# A nanobody on the helix and strand face of a receiver protein

The surface covered by this nanobody was a short strand, the helices on either side of it, and the loops joining them. It belonged to a response regulator receiver protein from Sphingobacteriaceae. Every complex described here was a computer model, and every binding outcome a prediction drawn from such models.

Target sequence: MSKKIIVIEDNHDILDMIAYILEDEGYQVISSLNSEPLEDVENHKPNLILLDDWLPDSYGHDLCRELKASPATAHIPVLLISSVRNLQEIALECNADGFIRKPFDIEYLISTVRHHLDVKPLETSGH

Starting nanobody: EVQLVESGGGLVQAGGSLRLSCVASGIDLRFSALAWYRQPPGNERDWVATIEQGYTEYADSVKGRFTVSRDNAKNTLYLQMNSLEPEDTATYYCWDFFDNIWGQGTLVTVSS

Predicted structure:
Amino acid sequence: MSKKIIVIEDNHDILDMIAYILEDEGYQVISSLNSEPLEDVENHKPNLILLDDWLPDSYGHDLCRELKASPATAHIPVLLISSVRNLQEIALECNADGFIRKPFDIEYLISTVRHHLDVKPLETSGH
Amino acid sequence: EVQLVESGGGLVQAGGSLRLSCVASGIDLRFSALAWYRQPPGNERDWVATIEQGYTEYADSVKGRFTVSRDNAKNTLYLQMNSLEPEDTATYYCWDFFDNIWGQGTLVTVSS
């Protein structure tokens, strides 16, 4: 069964491009312009969530923090996508598993997604 | 599997320079989000610099004095530190965000 990815991005053209790239890599993609699919994550059972930070109905980092705080969803890798200057700091503060800065290289998107689908969830570190 | 090993630390007088190295194995630095952190004696780890894709970013306290770079052929991350100040004294760590892996650290001591 192919891996399932939820992609949330409020720019229609960017969302279509990401979905096309990931579908071409063999993933099942649930794409949305807003956070609605995250209301039913347990039913969708995604293997990874790509999450734009600036959404019309919320901030992605707040949604990420909620997903990581719930035992039912905390195991799902979350990658933030954004052009914001302090993206690494935001990702760390919300316990995101990774991040992708816009604009991105297609190969970087593919490699980063593949990496997080192949790696066990992050553990508490001693930093 | 993934390992980061820092080197290049030492004792230097204020105003001097050092270059730190972080050799990576088990990952491809082209497709990683990497950072330098430092831990001053008796303090928490502080972010120093980040490199990911073609983007670099620096903490305000080191901007203009420190430069991060990488050599993909050697799978090595560098931190060039110029115009060093006693406040730069710390153990310096490289960090792989995606794997949450830290190196062992290399000590930099800047004397006045």

Residues are numbered sequentially along each chain, without an antibody numbering scheme. Mutations always refer to the binder, and each design was built on and compared with the current lead, initially the starting nanobody.

## CDR3 and the rim of the site

The first design combined E57Y, F98Y and N100Y and was predicted to bind much worse. Binder E57 had formed a salt bridge with target R85, binder F98 had rested against target G98, Y108, T112 and H116, and binder N100 had only grazed the target. No reliable pose emerged. The lost charge or the added hydroxyl at 98 might have mattered, but the effects could not be separated.

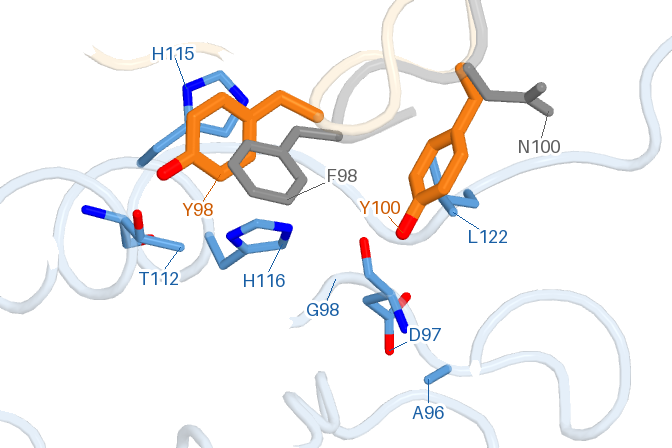
F98Y and N100Y on the earlier pose near target G98, T112, H115 and H116, with old side chains gray, new ones orange and target residues blue. Here and below, any dashes link polar atoms that lie close in one sampled model; the discussion ignores those that don't recur across predictions.

With S32D, L34Y and D99N, predicted affinity fell sharply. Binder S32 and L34 had just brushed target Y108 and Q88, respectively, while binder D99 had hydrogen-bonded to target H115. The variant had no dependable placement, leaving the responsible mutation unknown.

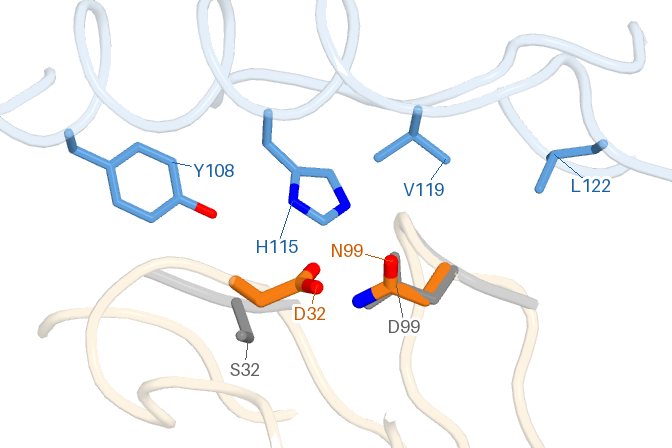
S32D and D99N on the earlier pose, with target Y108 and H115.

Y55L, in CDR2, was predicted to be deleterious. The tyrosine had leaned on target R101 and hydrogen-bonded to the backbone of target R85. Leucine kept the R101 contact but had no hydroxyl for the bond, a plausible cause of the decline. Nearby packing also shifted, with binder F98 gaining target F99 and binder F97 losing target D97.

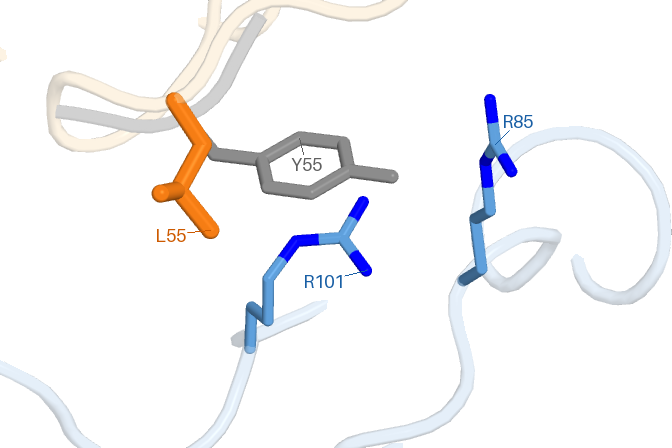
Y55L beside target R85 and R101.

D99E was predicted to be very harmful, and the model gave no convincing pose. Glutamate kept the charge but added a methylene group, which may have spoiled the geometry of the hydrogen bond to target H115.

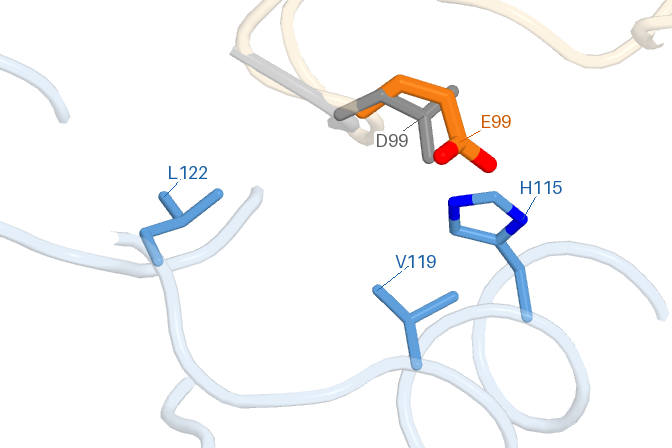
D99E on the earlier pose, near target H115, V119 and L122.

## CDR1 and CDR2 along the target's loop and helix

Q53I was predicted to bind far worse. Binder Q53 had hydrogen-bonded to the backbone of target R101 and D105 while lying against F104 and Y108. No clear pose was found with isoleucine, whose branched, nonpolar side chain would presumably have left those backbone groups without a partner.

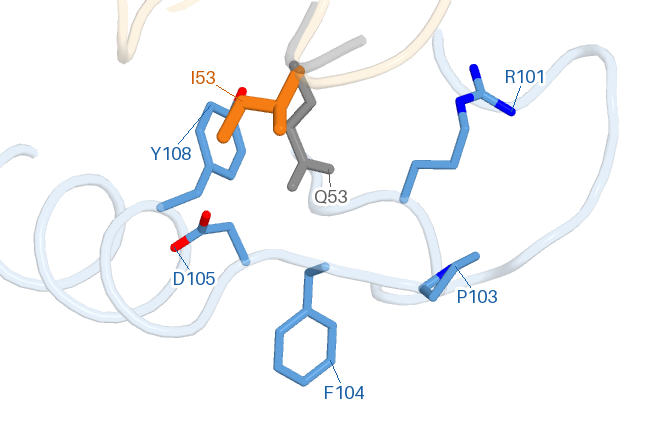
Q53I on the earlier pose, among target R101, F104, D105 and Y108.

For F31Y, E52Q and D99N together, predicted affinity rose. Binder Y31 kept the old ring's packing on target E107, Y108 and S111 and added a hydrogen bond to E107. Binder Q52 gave up a salt bridge with target R101 but hydrogen-bonded to target Y108 and to the backbone of target F99 and R101. An amide can both donate and accept hydrogen bonds, which may have suited this spot better than a carboxylate. Binder N99 made only faint contact with target H115.

Elsewhere, the backbone of binder S32 bonded to target Y108, binder Y37 to target Q88, and binder Y55 to the backbone of target P103, while binder E57 lost its salt bridge with R85. No single mutation could be credited, and all three were carried forward in what became the current lead.

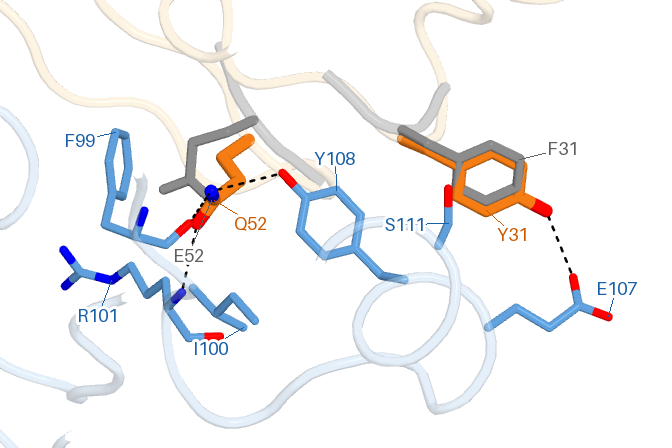
F31Y and E52Q with target F99, R101, E107, Y108 and S111.

The combination of Y31W, Y55L and F98W was predicted to be strongly deleterious and yielded no trustworthy pose. It removed the hydroxyls that had bonded to target E107 and P103 and put a larger ring where binder F98 had fitted. Y55L had already been unfavorable alone, but the others may have contributed.

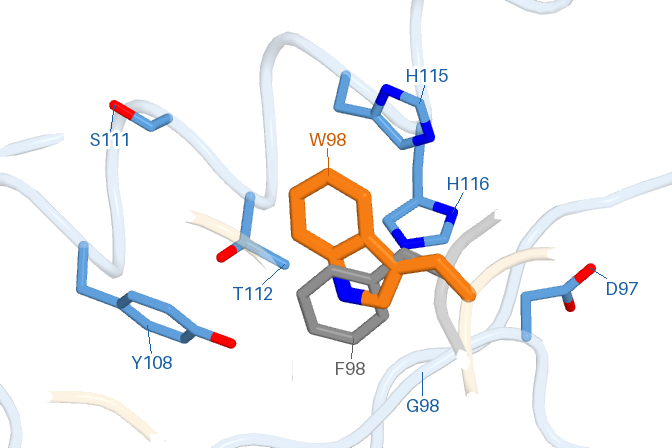
F98W near target G98, Y108, T112 and H116.

## The central strand and its flanking helices

F98T alone caused a steep fall in predicted affinity. The phenylalanine had spanned target G98 in the strand and Y108, T112 and H116 in the helix, whereas threonine packed only against H115. Hydrogen bonds from binder S32 to target Y108 and from binder E57 to the backbone of target N86 also disappeared. Glycine has no side chain, so the ring probably filled a space over G98 and steadied the wider interface.

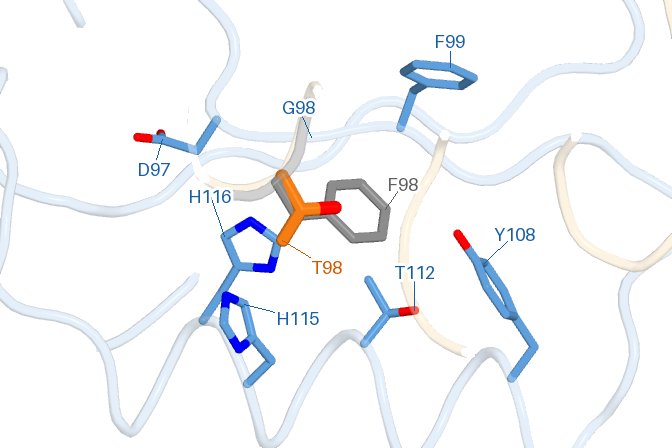
F98T with target G98, Y108, T112, H115 and H116.

A design carrying Q53V, Y55F and F98T was predicted to bind much worse and could not be placed reliably. Besides removing the ring at 98, it stripped CDR2 of the amide and hydroxyl that had bonded to the target's backbone. F98T had been costly by itself, so this said little about the other two.

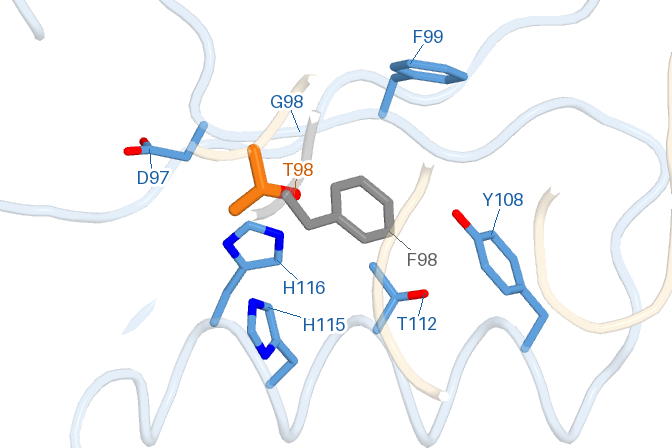
F98T near target G98, F99, Y108 and T112.

Q52K, F97M and N100Q were jointly predicted to be very harmful, with no settled pose. Lysine would have brought positive charge close to target R101 in place of the Q52 amide. Flexible methionine replaced binder F97, whose ring had covered target Q88, A91, L92, D97, G98 and F99. Either seemed a likelier cause than the change at binder N100, which had no lasting contact.

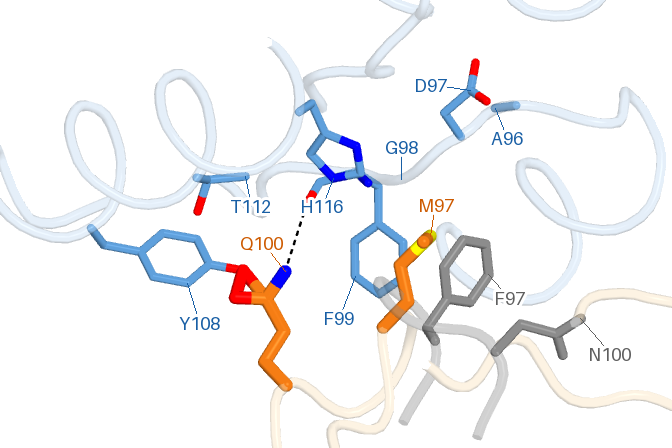
F97M and N100Q near target D97, G98 and F99.

T50Q was predicted to bind worse. Binder T50 had both touched and hydrogen-bonded to target Q88, and glutamine kept only the packing. The longer side chain probably held its polar group in the wrong place for that bond.

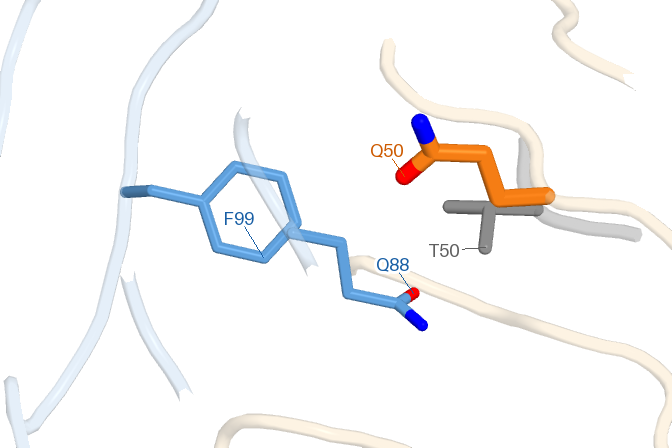
T50Q beside target Q88 and F99.

## The base of CDR3 and the surrounding loops

Predicted affinity dropped greatly with W95V. The tryptophan had lain against target L92, and with valine the model found no reliable arrangement. The small side chain may have been unable to reach the leucine.

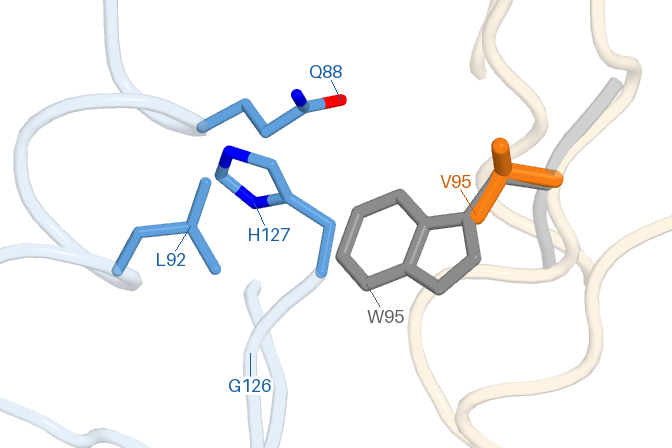
W95V on the earlier pose, near target Q88 and L92.

L29V, in CDR1, was predicted to be beneficial. Neither leucine nor valine made sustained contact with the target, so the contacts did not explain the gain, though an effect on loop shape was possible. The mutation was kept, and this design became the current lead.

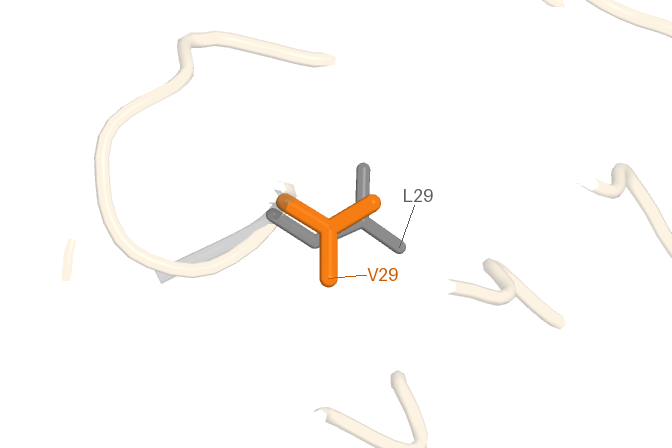
L29V, with no target residue close enough to be drawn.

W95S was predicted to be highly deleterious, leaving the pose unresolved. Serine offered almost no nonpolar surface to replace the indole ring against target L92.

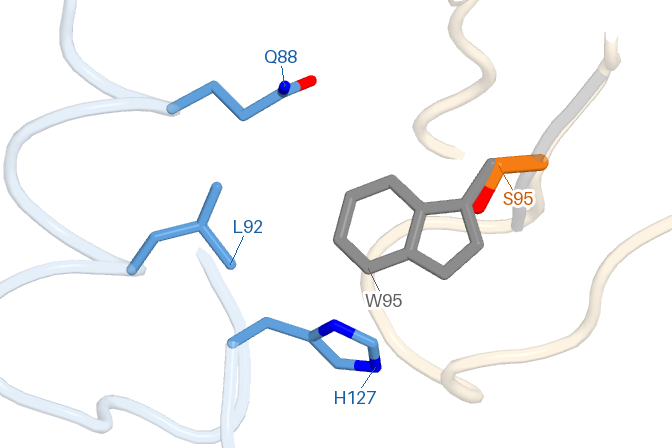
W95S on the earlier pose, with target Q88 and L92.

With Y55D, the nanobody was predicted to bind far worse and had no credible pose. An acid near target R101 might have looked attractive, but tyrosine had packed on R101 and P103 and bonded to the P103 backbone. Like leucine earlier, aspartate lacked the ring and its far-reaching hydroxyl, which probably mattered more than charge.

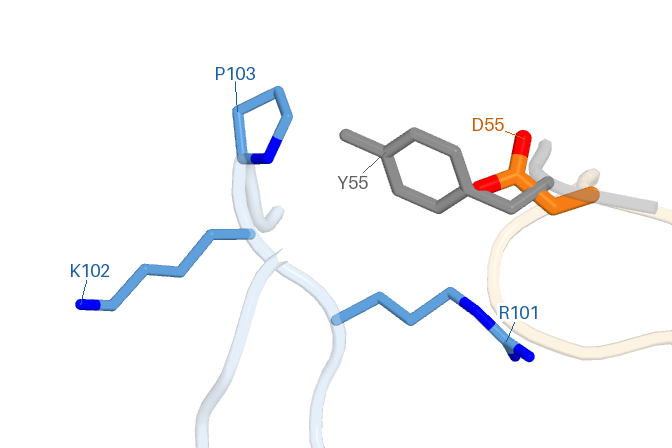
Y55D near target R101, K102 and P103.

F98V lowered predicted affinity greatly, and no dependable pose was found. Valine resembled threonine in shape but was nonpolar. The poor showing of both suggested that the patch around target G98 and Y108 needed more bulk than either supplied.

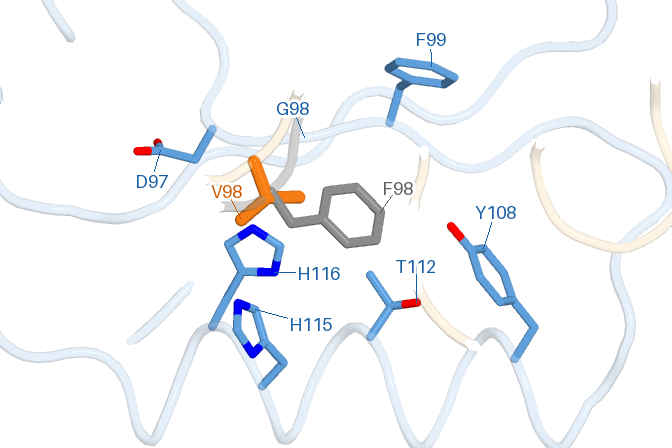
F98V with target G98, Y108, T112 and H116.

Together, Q53N, F97W and F98Y were predicted to be very harmful. Asparagine shortened the amide's reach toward the backbone of target R101 and D105, while both rings over the target's strand grew larger. The pose was uncertain, and neither lost bonds nor crowding could be singled out.

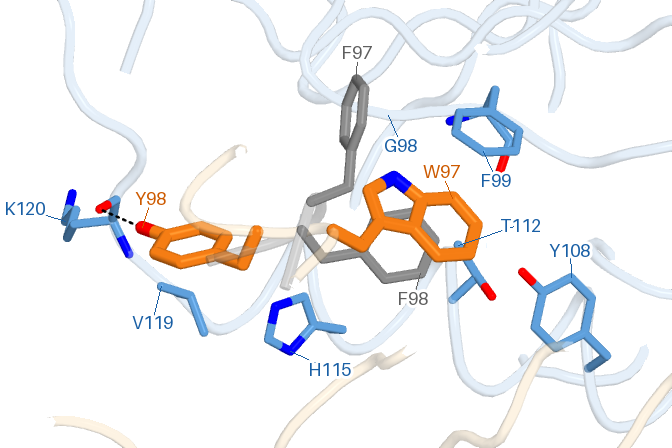
F97W and F98Y near target G98, F99, Y108 and T112.

The design with E57L, F98W and N100L was predicted to bind worse, and it docked differently. Binder E57 had touched target R85, bonded to the N86 backbone and formed a salt bridge with R101, but L57 lay on target Y20, I21 and D24. Binder W98 left the patch at target G98 for I14, K102, P103 and F104, and the previously unengaged position 100 also met I14. These contacts reflected another binding mode and said little about fit at the original site.

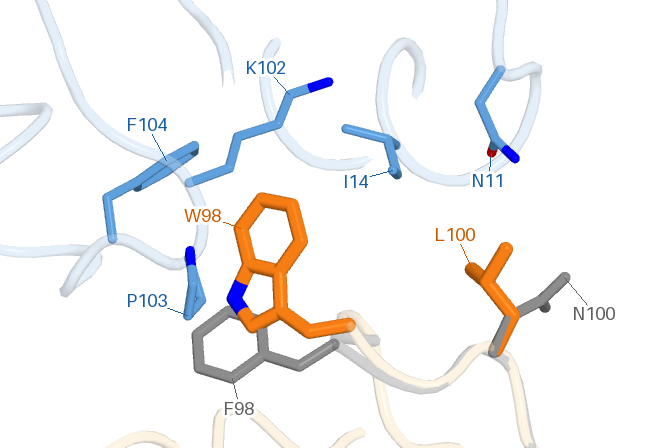
F98W and N100L with target I14, K102, P103 and F104, the old binder overlaid on the new pose.

W95I was predicted to bind much worse, again without a reliable pose. Isoleucine, like valine and serine, did not substitute for tryptophan against target L92. The large, flat ring may have been needed for that contact or for supporting CDR3 itself.

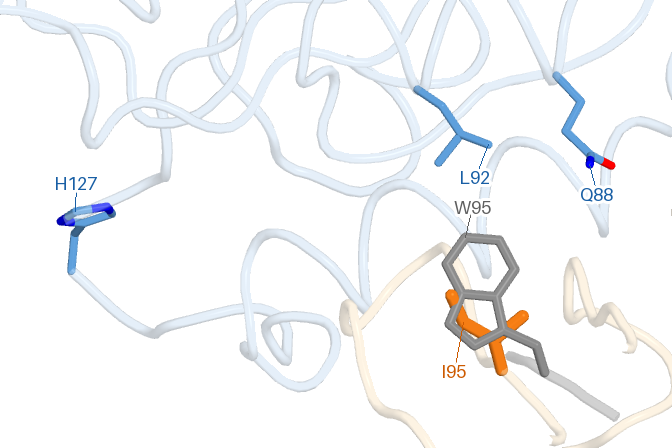
W95I near target Q88 and L92.

## The whole interface

The best design carried L29V, F31Y, E52Q and D99N and was predicted to bind far better than the starting nanobody, with a confidently modeled interface. In that model, binder N99 hydrogen-bonded to target H115, and Y31 kept its packing but no longer showed the bond to target E107.

Final nanobody: EVQLVESGGGLVQAGGSLRLSCVASGIDVRYSALAWYRQPPGNERDWVATIQQGYTEYADSVKGRFTVSRDNAKNTLYLQMNSLEPEDTATYYCWDFFNNIWGQGTLVTVSS

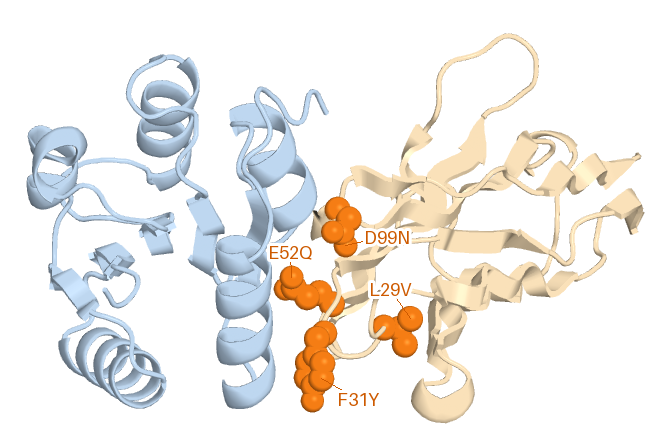
The final complex, with the target pale blue, the binder pale orange and side chains differing from the start as orange spheres.

The predictions favored aromatic bulk over the target's strand and helices: tryptophan at binder 95 against L92, and phenylalanine at binder 98 over G98, Y108, T112 and H116. Binder F97 and Y31 added broad packing, although neither position was tested alone.

Around those rings, the models favored polar groups with the right reach. Glutamines at binder 52 and 53 bonded to the target's backbone at F99, R101 and D105, tyrosine at 55 reached P103, threonine at 50 met Q88, and a short polar side chain at 99 met H115. Valine was preferred to leucine at binder 29, for reasons the contacts left open. The changes to avoid, by these predictions, were shrinking the rings at 55, 95 or 98, making 53 nonpolar, and lengthening the side chains at 50 or 99.